Interviewer: The target is 5-formyltetrahydrofolate cyclo-ligase from an Actinomycetes bacterium.

Target sequence: MGESEPKSDLRRVIRQSRAARASSYSEETAKIFTEHLTAVAVDSSWSRIASFLPTSTEPPITDFLSEFISQGGWCAVPESGQDGILLWHALGDDFENHLATDSLGMPIPSTQSLTALDSLDAVLVPAAAVDREGNRLGWGKGYYDRFLGSLDGSTLVVAVVFDSDVVDEIPTEPHDKTVDLIVTEEDVYRVRG

Starting minibinder: MKKTKRELKLMYAEFAAGRFERYYEFYEEAKKEGASPEEIESYAATAEDAFVWMIDSLEKAMQ

Here is the predicted structure of the unmutated complex.
């Protein structure tokens, strides 16, 4: 076992904490995430975003996505492509009734993937953990690190995590991208280097 | 046309079950091929997470 891998150890601890929390998920938690994300979306005038569809161990943001789209917003969510490449699908109205799975079992719209993503105001990214410097610990697959590296500098990168996933320090590597905002059920944190 | 809340939870449980099966297969294959401990653990952890998702979705479908 690779004991020199602090990232693997942190992921394990966070995963166990989230698994315990999944059985206690509440409608109140979903409401709070919706309120916090809506406030950020309004304050930053979001119209086009990339996001994710959460599992039960991830922050419950589906209601935010539905509301954002119902008010004229545009949102795409990822498909797990080959070689660590994300493919993207636009969410339509009532998107939960039109889901299939990607090759790794994650939910995606049953529509054809997009050829490109243009002019994103923000990207909502999942993470195992984040720190107040904006470092993000992903789930070990590198999909989001590759995608975030392709964005221009005008796109706001927003980590969406539980407040308990905000830790003092994330082990960093060269070329890791930082996030601009951290949204939790407790607060919205702006990152300062 | 539109799924009920129960039908949506059952749909998510089915998605999670498929993910569990896929990552359990990755885990078994990685062990047979002698992949790194980190890769083997990552597959096992992902399968476990999918199992939690499946159970939670089923429980909510029965509410």
């Amino acid at each position: 076992m690779g004991e020199s891998e602090p990232k693997s150890d942190l992921r394990r601890v966070i995963r166990q904490s989230r698994a315990a929390r999944a059985s206690s998920y509440s409608e109140e938690t979903a409401k709070i995430f919706t309120e916090h994300l809506t406030a950020v979306a309004v304050d930053s005038s979001w119209s086009r975003i990339a996001s994710f569809l959460p599992t039960s161990t991830e922050p419950p943001i589906t209601d935010f996505l539905s509301e954002f789209i119902s008010q004229g917003g545009w949102c795409a969510v990822p498909e797990s492509g080959q070689d660590g490449i994300l493919l993207w699908h636009a969410l339509g109205d009532d998107f939960e009734n039109h889901l299939a799975t990607d090759s790794l079992g994650m939910p995606i719209p049953s529509t054809q993937s997009l050829t490109a993503l243009d002019s994103l105001d923000a990207v909502l990214v999942p993470a195992a953990a984040v720190d107040r410097e904006g470092n993000r610990l992903g789930w070990g697959k590198g999909y989001y690190d590759r995608f975030l590296g392709s964005l221009d500098g005008s796109t706001l990168v927003v980590a969406v995590v539980f407040d308990s996933d905000v830790v003092d320090e994330i082990p960093t590597e060269p070329h890791d991208k930082t996030v601009d905002l951290i949204v939790t059920e407790e607060d919205v944190y702006r990152v300062r280097g | 046309m539109k799924k009920t809340k129960r039908e949506l939870k059952l749909m998510y449980a089915e998605f999670a079950a498929g993910r569990f099966e896929r990552y359990y297969e990755f885990y078994e294959e990685a062990k047979k091929e002698g992949a790194s401990p980190e890769e083997i653990e990552s597959y096992a952890a992902t399968a476990e997470d999918a199992f939690v998702w499946m159970i939670d979705s089923l429980e909510k479908a029965m509410q």

Designer: Every structure and binding outcome here is computed, not measured.

Interviewer: The first trial changes the binder's phenylalanine 15 to serine and aspartate 56 to threonine. Is the complex more or less stable?

Designer: Less stable, in the prediction. Phe15, on the binder's first helix, lies against target Leu99, Ala100, Thr101 and Pro107; serine offers only a hydrogen bond to Thr101. Thr56 reaches target Ala22 and hydrogen-bonds to Ser56, but that probably cannot repay the lost ring.

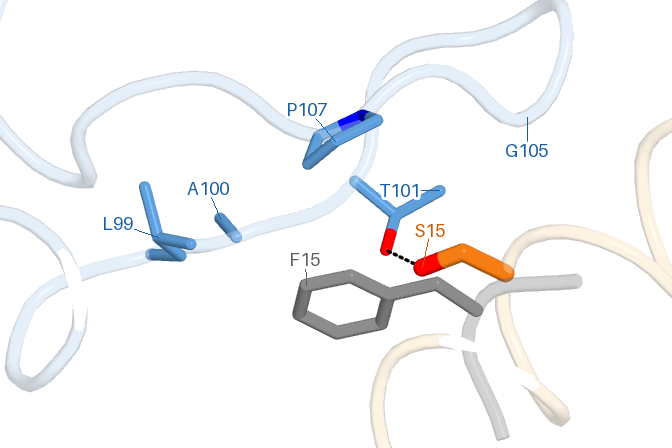
Phenylalanine 15 to serine near target Leu99, Thr101 and Pro107, with the old side chain gray, the new orange and target residues blue. The close-ups each come from a single predicted structure, whose polar contacts are dashed; the text counts only contacts that most of the models share.

Interviewer: Would lysine 2 to valine with tyrosine 43 to phenylalanine improve on the parent, our best design so far?

Designer: No, a lateral change is predicted. Lys2 only grazes target Asp94 and Asn97, and valine still brushes Asn97. Phe43 gives up a faint contact with target Lys141. Neither original side chain seems to contribute much.

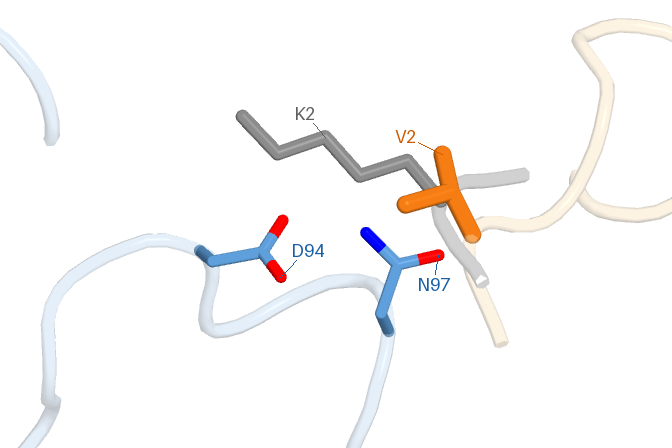
Lysine 2 to valine, beside target Asp94 and Asn97.

Interviewer: How do lysine 2 to glutamate and lysine 5 to leucine affect the bound state?

Designer: It is strongly destabilised in the model. Glu2 puts a negative charge near target Asp94, so repulsion is plausible. Leu5 also loses a light touch on target Glu27, and either swap could be responsible.

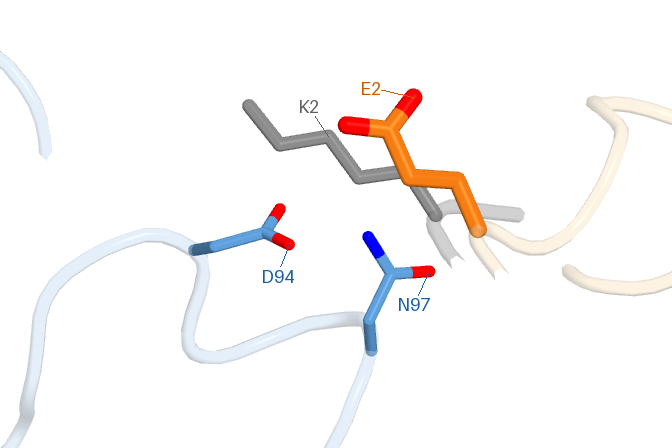
Lysine 2 to glutamate, beside target Asp94 and Asn97.

Interviewer: With methionine 11 to leucine and threonine 46 to lysine, does stability rise or fall?

Designer: Predicted stability falls sharply. Met11 rests on target Leu99, which the shorter leucine no longer holds. Lys46 brings a positive charge toward target Trp139 and Lys141, possibly an additional cost.

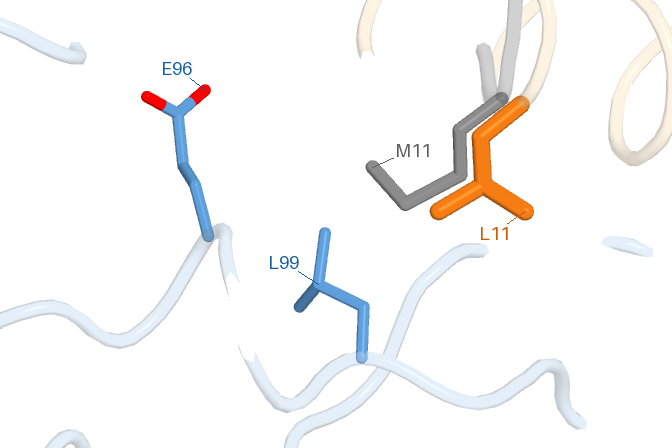
Methionine 11 to leucine, near target Glu96 and Leu99.

Interviewer: Is a variant with lysine 2 to tyrosine and tyrosine 23 to leucine an improvement?

Designer: No, a predicted setback. Tyr2 gains packing and a hydrogen bond with target Asp94, but Leu23 loses the aromatic ring's contact with target Leu104. Uncovering that hydrophobic loop residue may outweigh the gain.

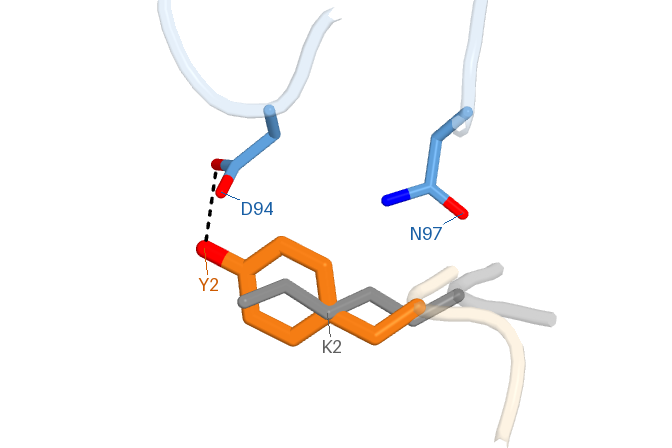
Lysine 2 to tyrosine, beside target Asp94 and Asn97.

Interviewer: What do tryptophan 53 to leucine and aspartate 56 to isoleucine do to the bound state?

Designer: They greatly destabilise the modelled complex. Trp53, on the binder's second helix, spans target Thr55, Ser56 and Pro107. Leucine keeps the first two and adds Thr57 but misses Pro107, suggesting that the ring's reach matters. Ile56 also trades target Ser56 for Ala22.

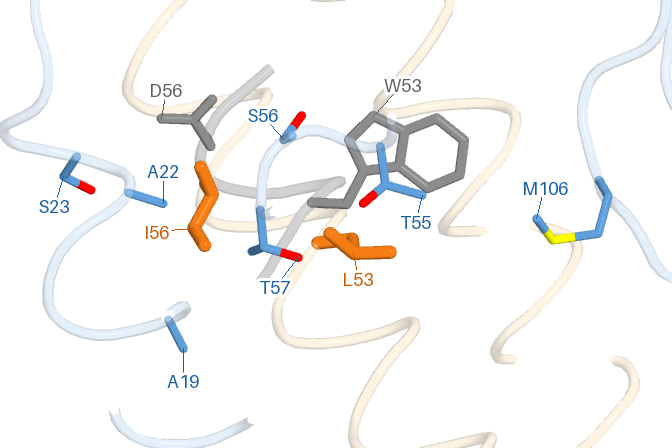
Tryptophan 53 to leucine and aspartate 56 to isoleucine, near target Ala22, Thr55, Ser56 and Thr57.

Interviewer: Would tyrosine 43 to tryptophan and valine 52 to glutamine make the complex more or less stable?

Designer: Much less stable, by prediction, with no reliable placement of the binder. In the parent, Tyr43 skims target Lys141, and Val52 skims Ala19, Ala22, Ser56 and Thr57. Extra bulk or a buried polar group might interfere, but there are no dependable new contacts to judge by.

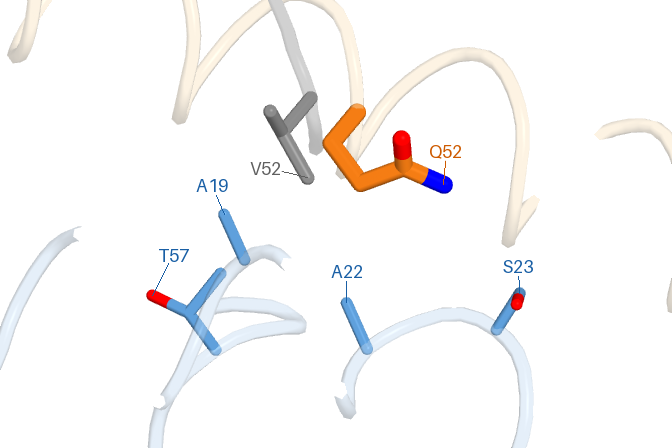
Valine 52 to glutamine, near target Ala19, Ala22 and Thr57.

Interviewer: Do leucine 8 to isoleucine and serine 42 to aspartate improve on the parent?

Designer: Yes, a predicted improvement, and this becomes the parent. Ile8 lies against target Glu96 as leucine did. Ser42 hardly reached target Trp139 and Lys141, whereas Asp42 forms a salt bridge with Arg15. Binder Tyr12 also gains contact with target Pro107. The charge pairing is an attractive explanation, though neither swap is tested alone.

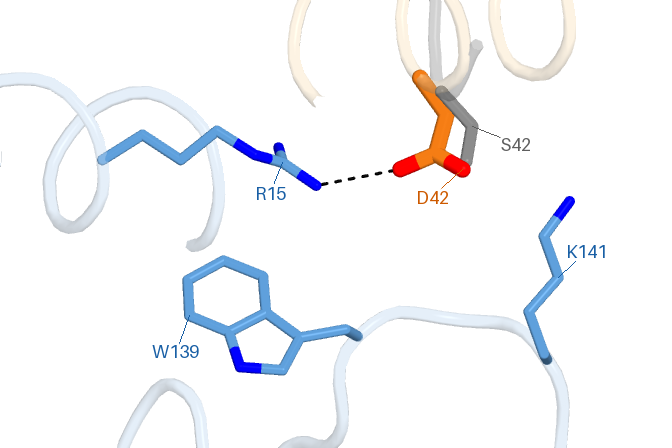
Serine 42 to aspartate, near target Arg15, Trp139 and Lys141.

Interviewer: How does the bound state respond to valine 52 to isoleucine with aspartate 56 to valine?

Designer: It is essentially unaltered in the model, so the parent stays. Ile52 settles against target Ala19, and Val56 adds target Ala22 and Ser23 to the existing Ser56 contact. The contacts don't explain why this extra packing brings no gain.

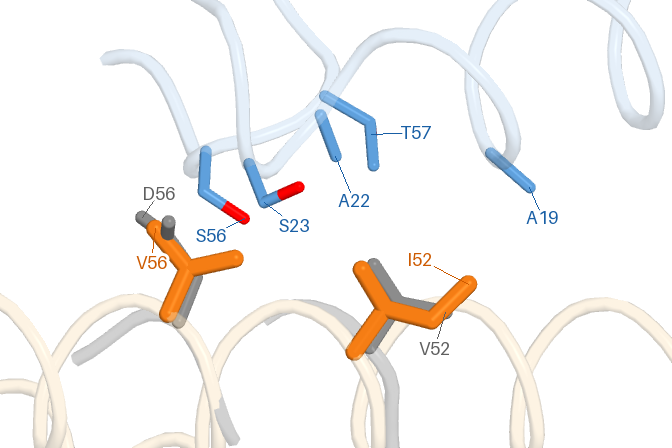
Aspartate 56 to valine and valine 52 to isoleucine, near target Ala19, Ala22, Ser23 and Ser56.

Interviewer: With lysine 2 to leucine and glutamate 41 to lysine, is the complex more or less stable?

Designer: About equally stable, as computed. In this parent, Lys2 forms a salt bridge with target Asp94, and Glu41 with target Arg12. Both disappear, while Leu2 nestles against Asp94 and Asn97. Either the bridges are worth little or the new packing compensates.

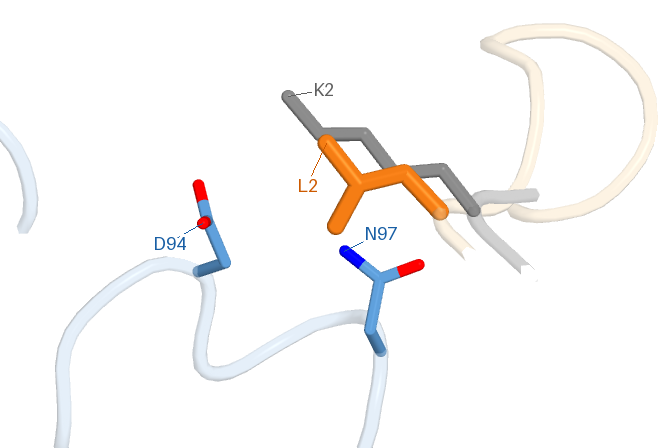
Lysine 2 to leucine, beside target Asp94 and Asn97.

Interviewer: Would arginine 22 to lysine with valine 52 to alanine be a step forward?

Designer: No, the prediction is a sideways move. Arg22 hydrogen-bonds to the backbone of target Ser103; lysine instead lies along Ser103, Leu104 and Gly105, so packing can apparently stand in for that bond. Ala52 merely brushes target Ser56, shedding contacts that were already light.

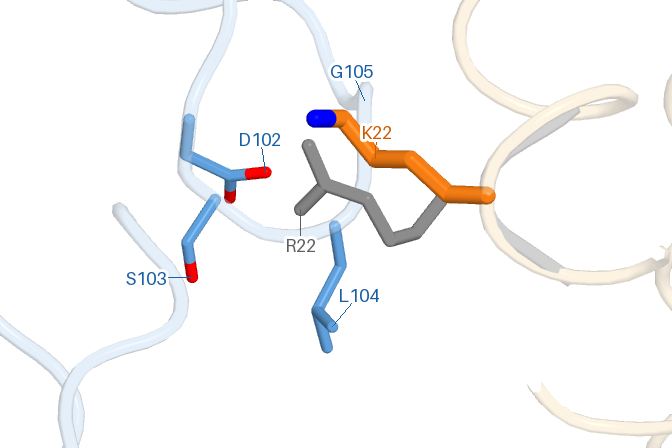
Arginine 22 to lysine, beside target Ser103, Leu104 and Gly105.

Interviewer: What is the impact of arginine 22 to glycine and serine 36 to glutamate?

Designer: The bound state is predicted to be heavily destabilised. Glycine loses the bond to target Ser103, offers nothing in exchange and may loosen the helix. Binder position 36, in a loop, has no lasting target contact either way. The bridge from binder Asp42 to target Arg15 also goes.

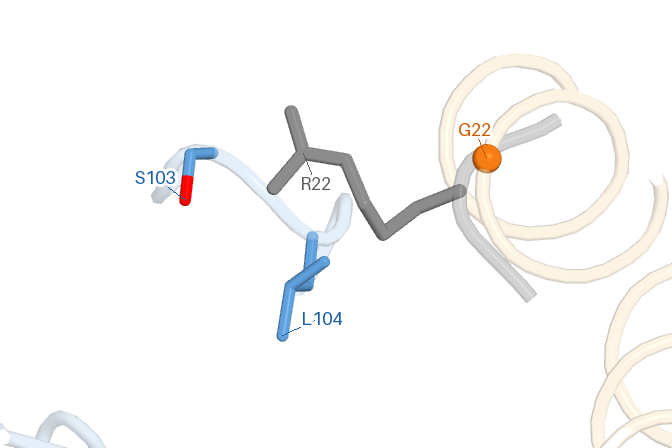
Arginine 22 to glycine, beside target Ser103 and Leu104.

Interviewer: If phenylalanine 15 to tyrosine and phenylalanine 26 to tryptophan go in, does stability rise or fall?

Designer: It falls steeply in the prediction, and the binder's position becomes uncertain. Phe15 normally fits between target Leu99 and Pro107, and Phe26 meets target Leu104. Both replacements are larger and add a polar group, which these sites may not accommodate, but that is conjecture.

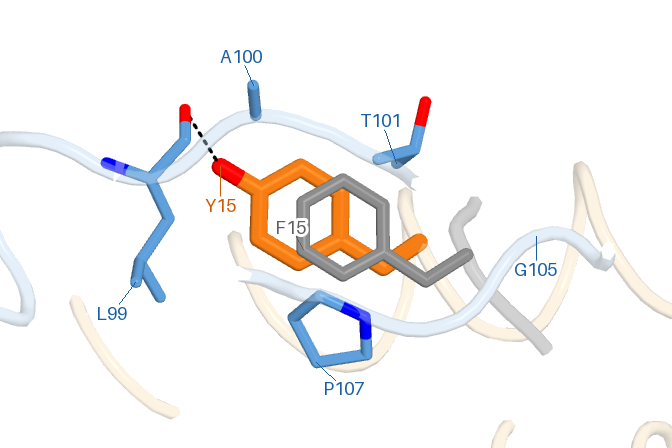
Phenylalanine 15 to tyrosine, near target Leu99, Thr101 and Pro107.

Interviewer: Do arginine 22 to isoleucine and aspartate 56 to valine give us a better binder?

Designer: Yes, a predicted improvement, and both carry forward in the new parent. Ile22 exchanges the bond to target Ser103 for hydrophobic contact with Leu104. Val56 again covers target Ala22, Ser23 and Ser56. It gave no gain alongside Ile52, so Ile22 or the combination may be what helps.

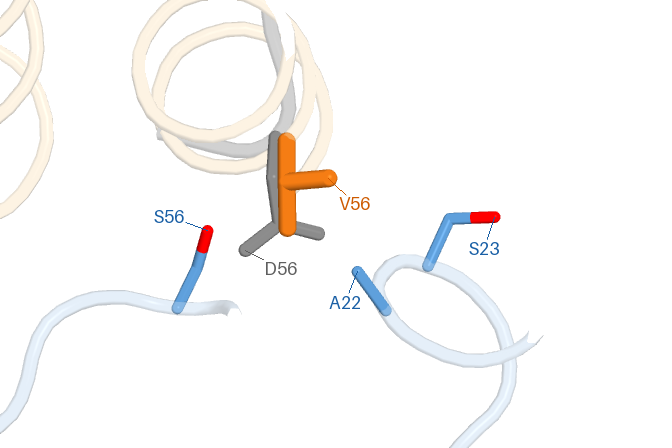
Aspartate 56 to valine, near target Ala22, Ser23 and Ser56.

Interviewer: How do phenylalanine 15 to isoleucine and arginine 19 to glutamine affect the bound state?

Designer: The model has it destabilised. Ile15 keeps target Thr101 and Pro107 but loses Leu99 and Ala100. Gln19 retains arginine's hydrogen bond to the target Leu104 backbone and adds one to Gly105, yet loses Met106. Both smaller side chains cover less surface, a likely cost.

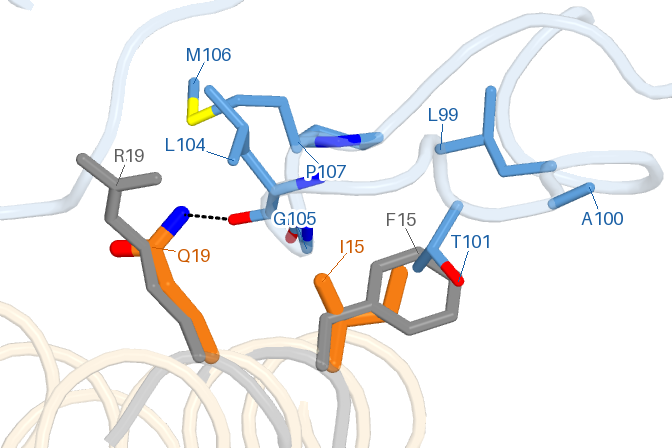
Phenylalanine 15 to isoleucine and arginine 19 to glutamine, near target Leu99, Leu104, Met106 and Pro107.

Interviewer: Is the complex more or less stable with lysine 2 to phenylalanine and arginine 19 to tyrosine?

Designer: Far less stable, the model says. Phe2 sits against target Asp94 and Asn97, much as leucine did harmlessly. Tyr19 touches target Leu104 and Met106 but loses the backbone hydrogen bond, while binder Met11 leaves target Leu99 and Phe15 leaves Ala100. The ring at 19 may disturb this whole patch.

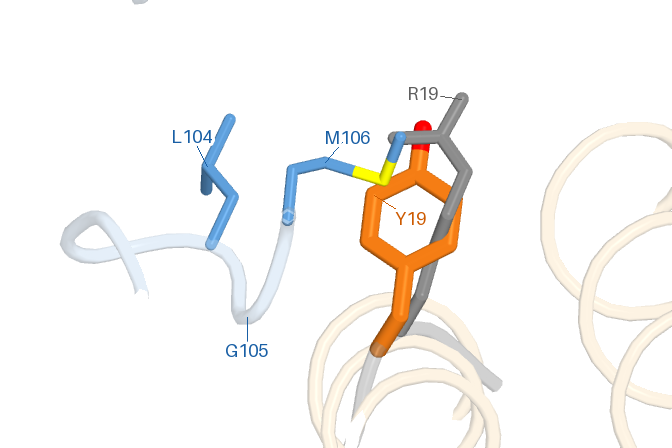
Arginine 19 to tyrosine, beside target Leu104, Gly105 and Met106.

Interviewer: Would glutamate 41 to alanine and alanine 45 to serine improve on the parent?

Designer: No, predicted binding is about level. Ala41 loses the bridge to target Arg12 and just grazes Ser8. Ser45 hydrogen-bonds to target Arg15, where alanine simply packed, and binder Asp42 loses its bridge to that arginine. These polar contacts seem exchangeable.

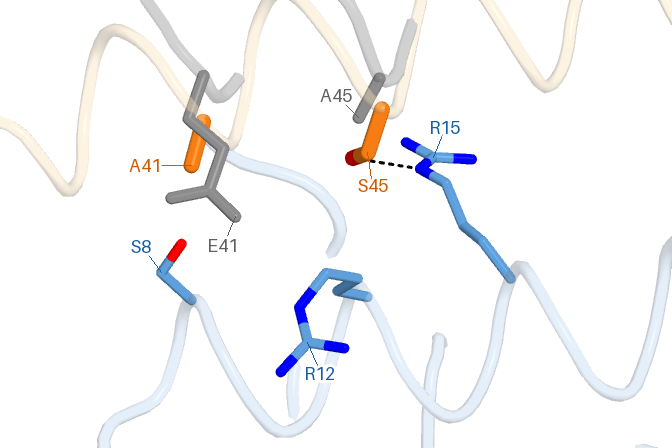
Alanine 45 to serine and glutamate 41 to alanine, near target Ser8, Arg12 and Arg15.

Interviewer: What do phenylalanine 15 to leucine and tryptophan 53 to tyrosine do to the bound state?

Designer: They destabilise it severely in the prediction. Of phenylalanine's target partners, Leu15 keeps only Leu99; of tryptophan's, Tyr53 keeps only Ser56. Both let go of target Pro107, suggesting that the original rings work together around it.

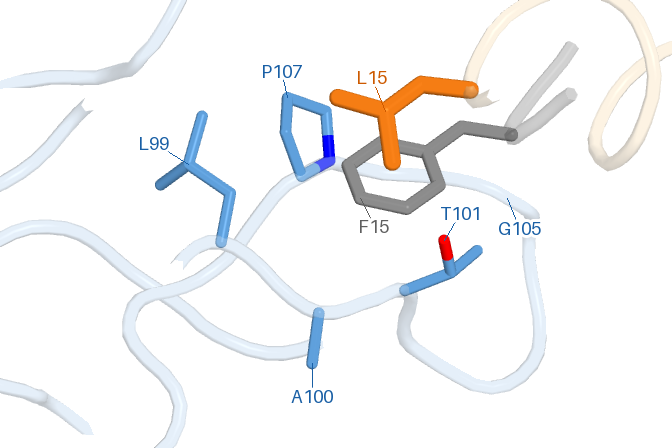
Phenylalanine 15 to leucine, near target Leu99, Thr101 and Pro107.

Interviewer: Which design is best overall?

Designer: The one combining leucine 8 to isoleucine, serine 42 to aspartate, arginine 22 to isoleucine and aspartate 56 to valine. It is predicted to bind far better than the start, with a confidently modelled interface.

Final sequence: MKKTKREIKLMYAEFAAGRFEIYYEFYEEAKKEGASPEEIEDYAATAEDAFVWMIVSLEKAMQ

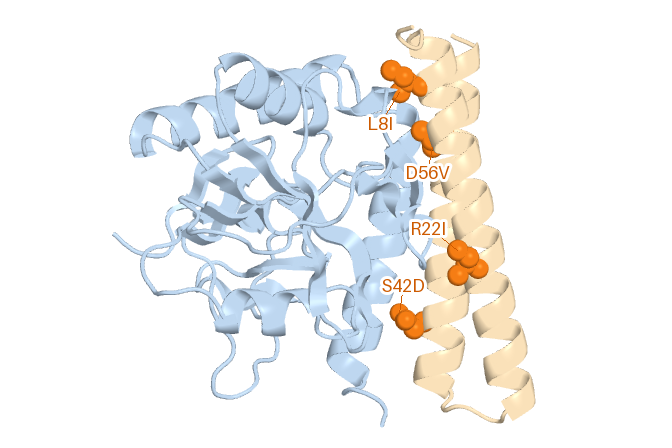
The whole final complex, with the target pale blue, the binder pale orange and side chains that differ from the start as orange spheres.

Interviewer: What does this target want from a binder?

Designer: The predictions favor a hydrophobic, largely aromatic core, though paired swaps leave individual credit uncertain. Binder Met11, Tyr12 and Phe15 cover target Leu99, and Tyr12, Phe15 and Trp53 surround Pro107. Arg19 supplies reach and a hydrogen bond to the target Leu104 backbone, while Ile22, Tyr23 and Phe26 gather around its side chain.

On the binder's second helix, they favor modest nonpolar residues at 52 and 56, facing target Ala19 and Ala22, and aspartate at 42 near target Arg15. Binder positions 41 and 45 look flexible, as does position 2, apart from a negative charge near target Asp94.

They argue against replacing Phe15, shrinking Trp53, Met11 or Tyr23, and placing tyrosine at 19 or glycine at 22. Added hydrogen bonds do not appear to make up for lost core packing.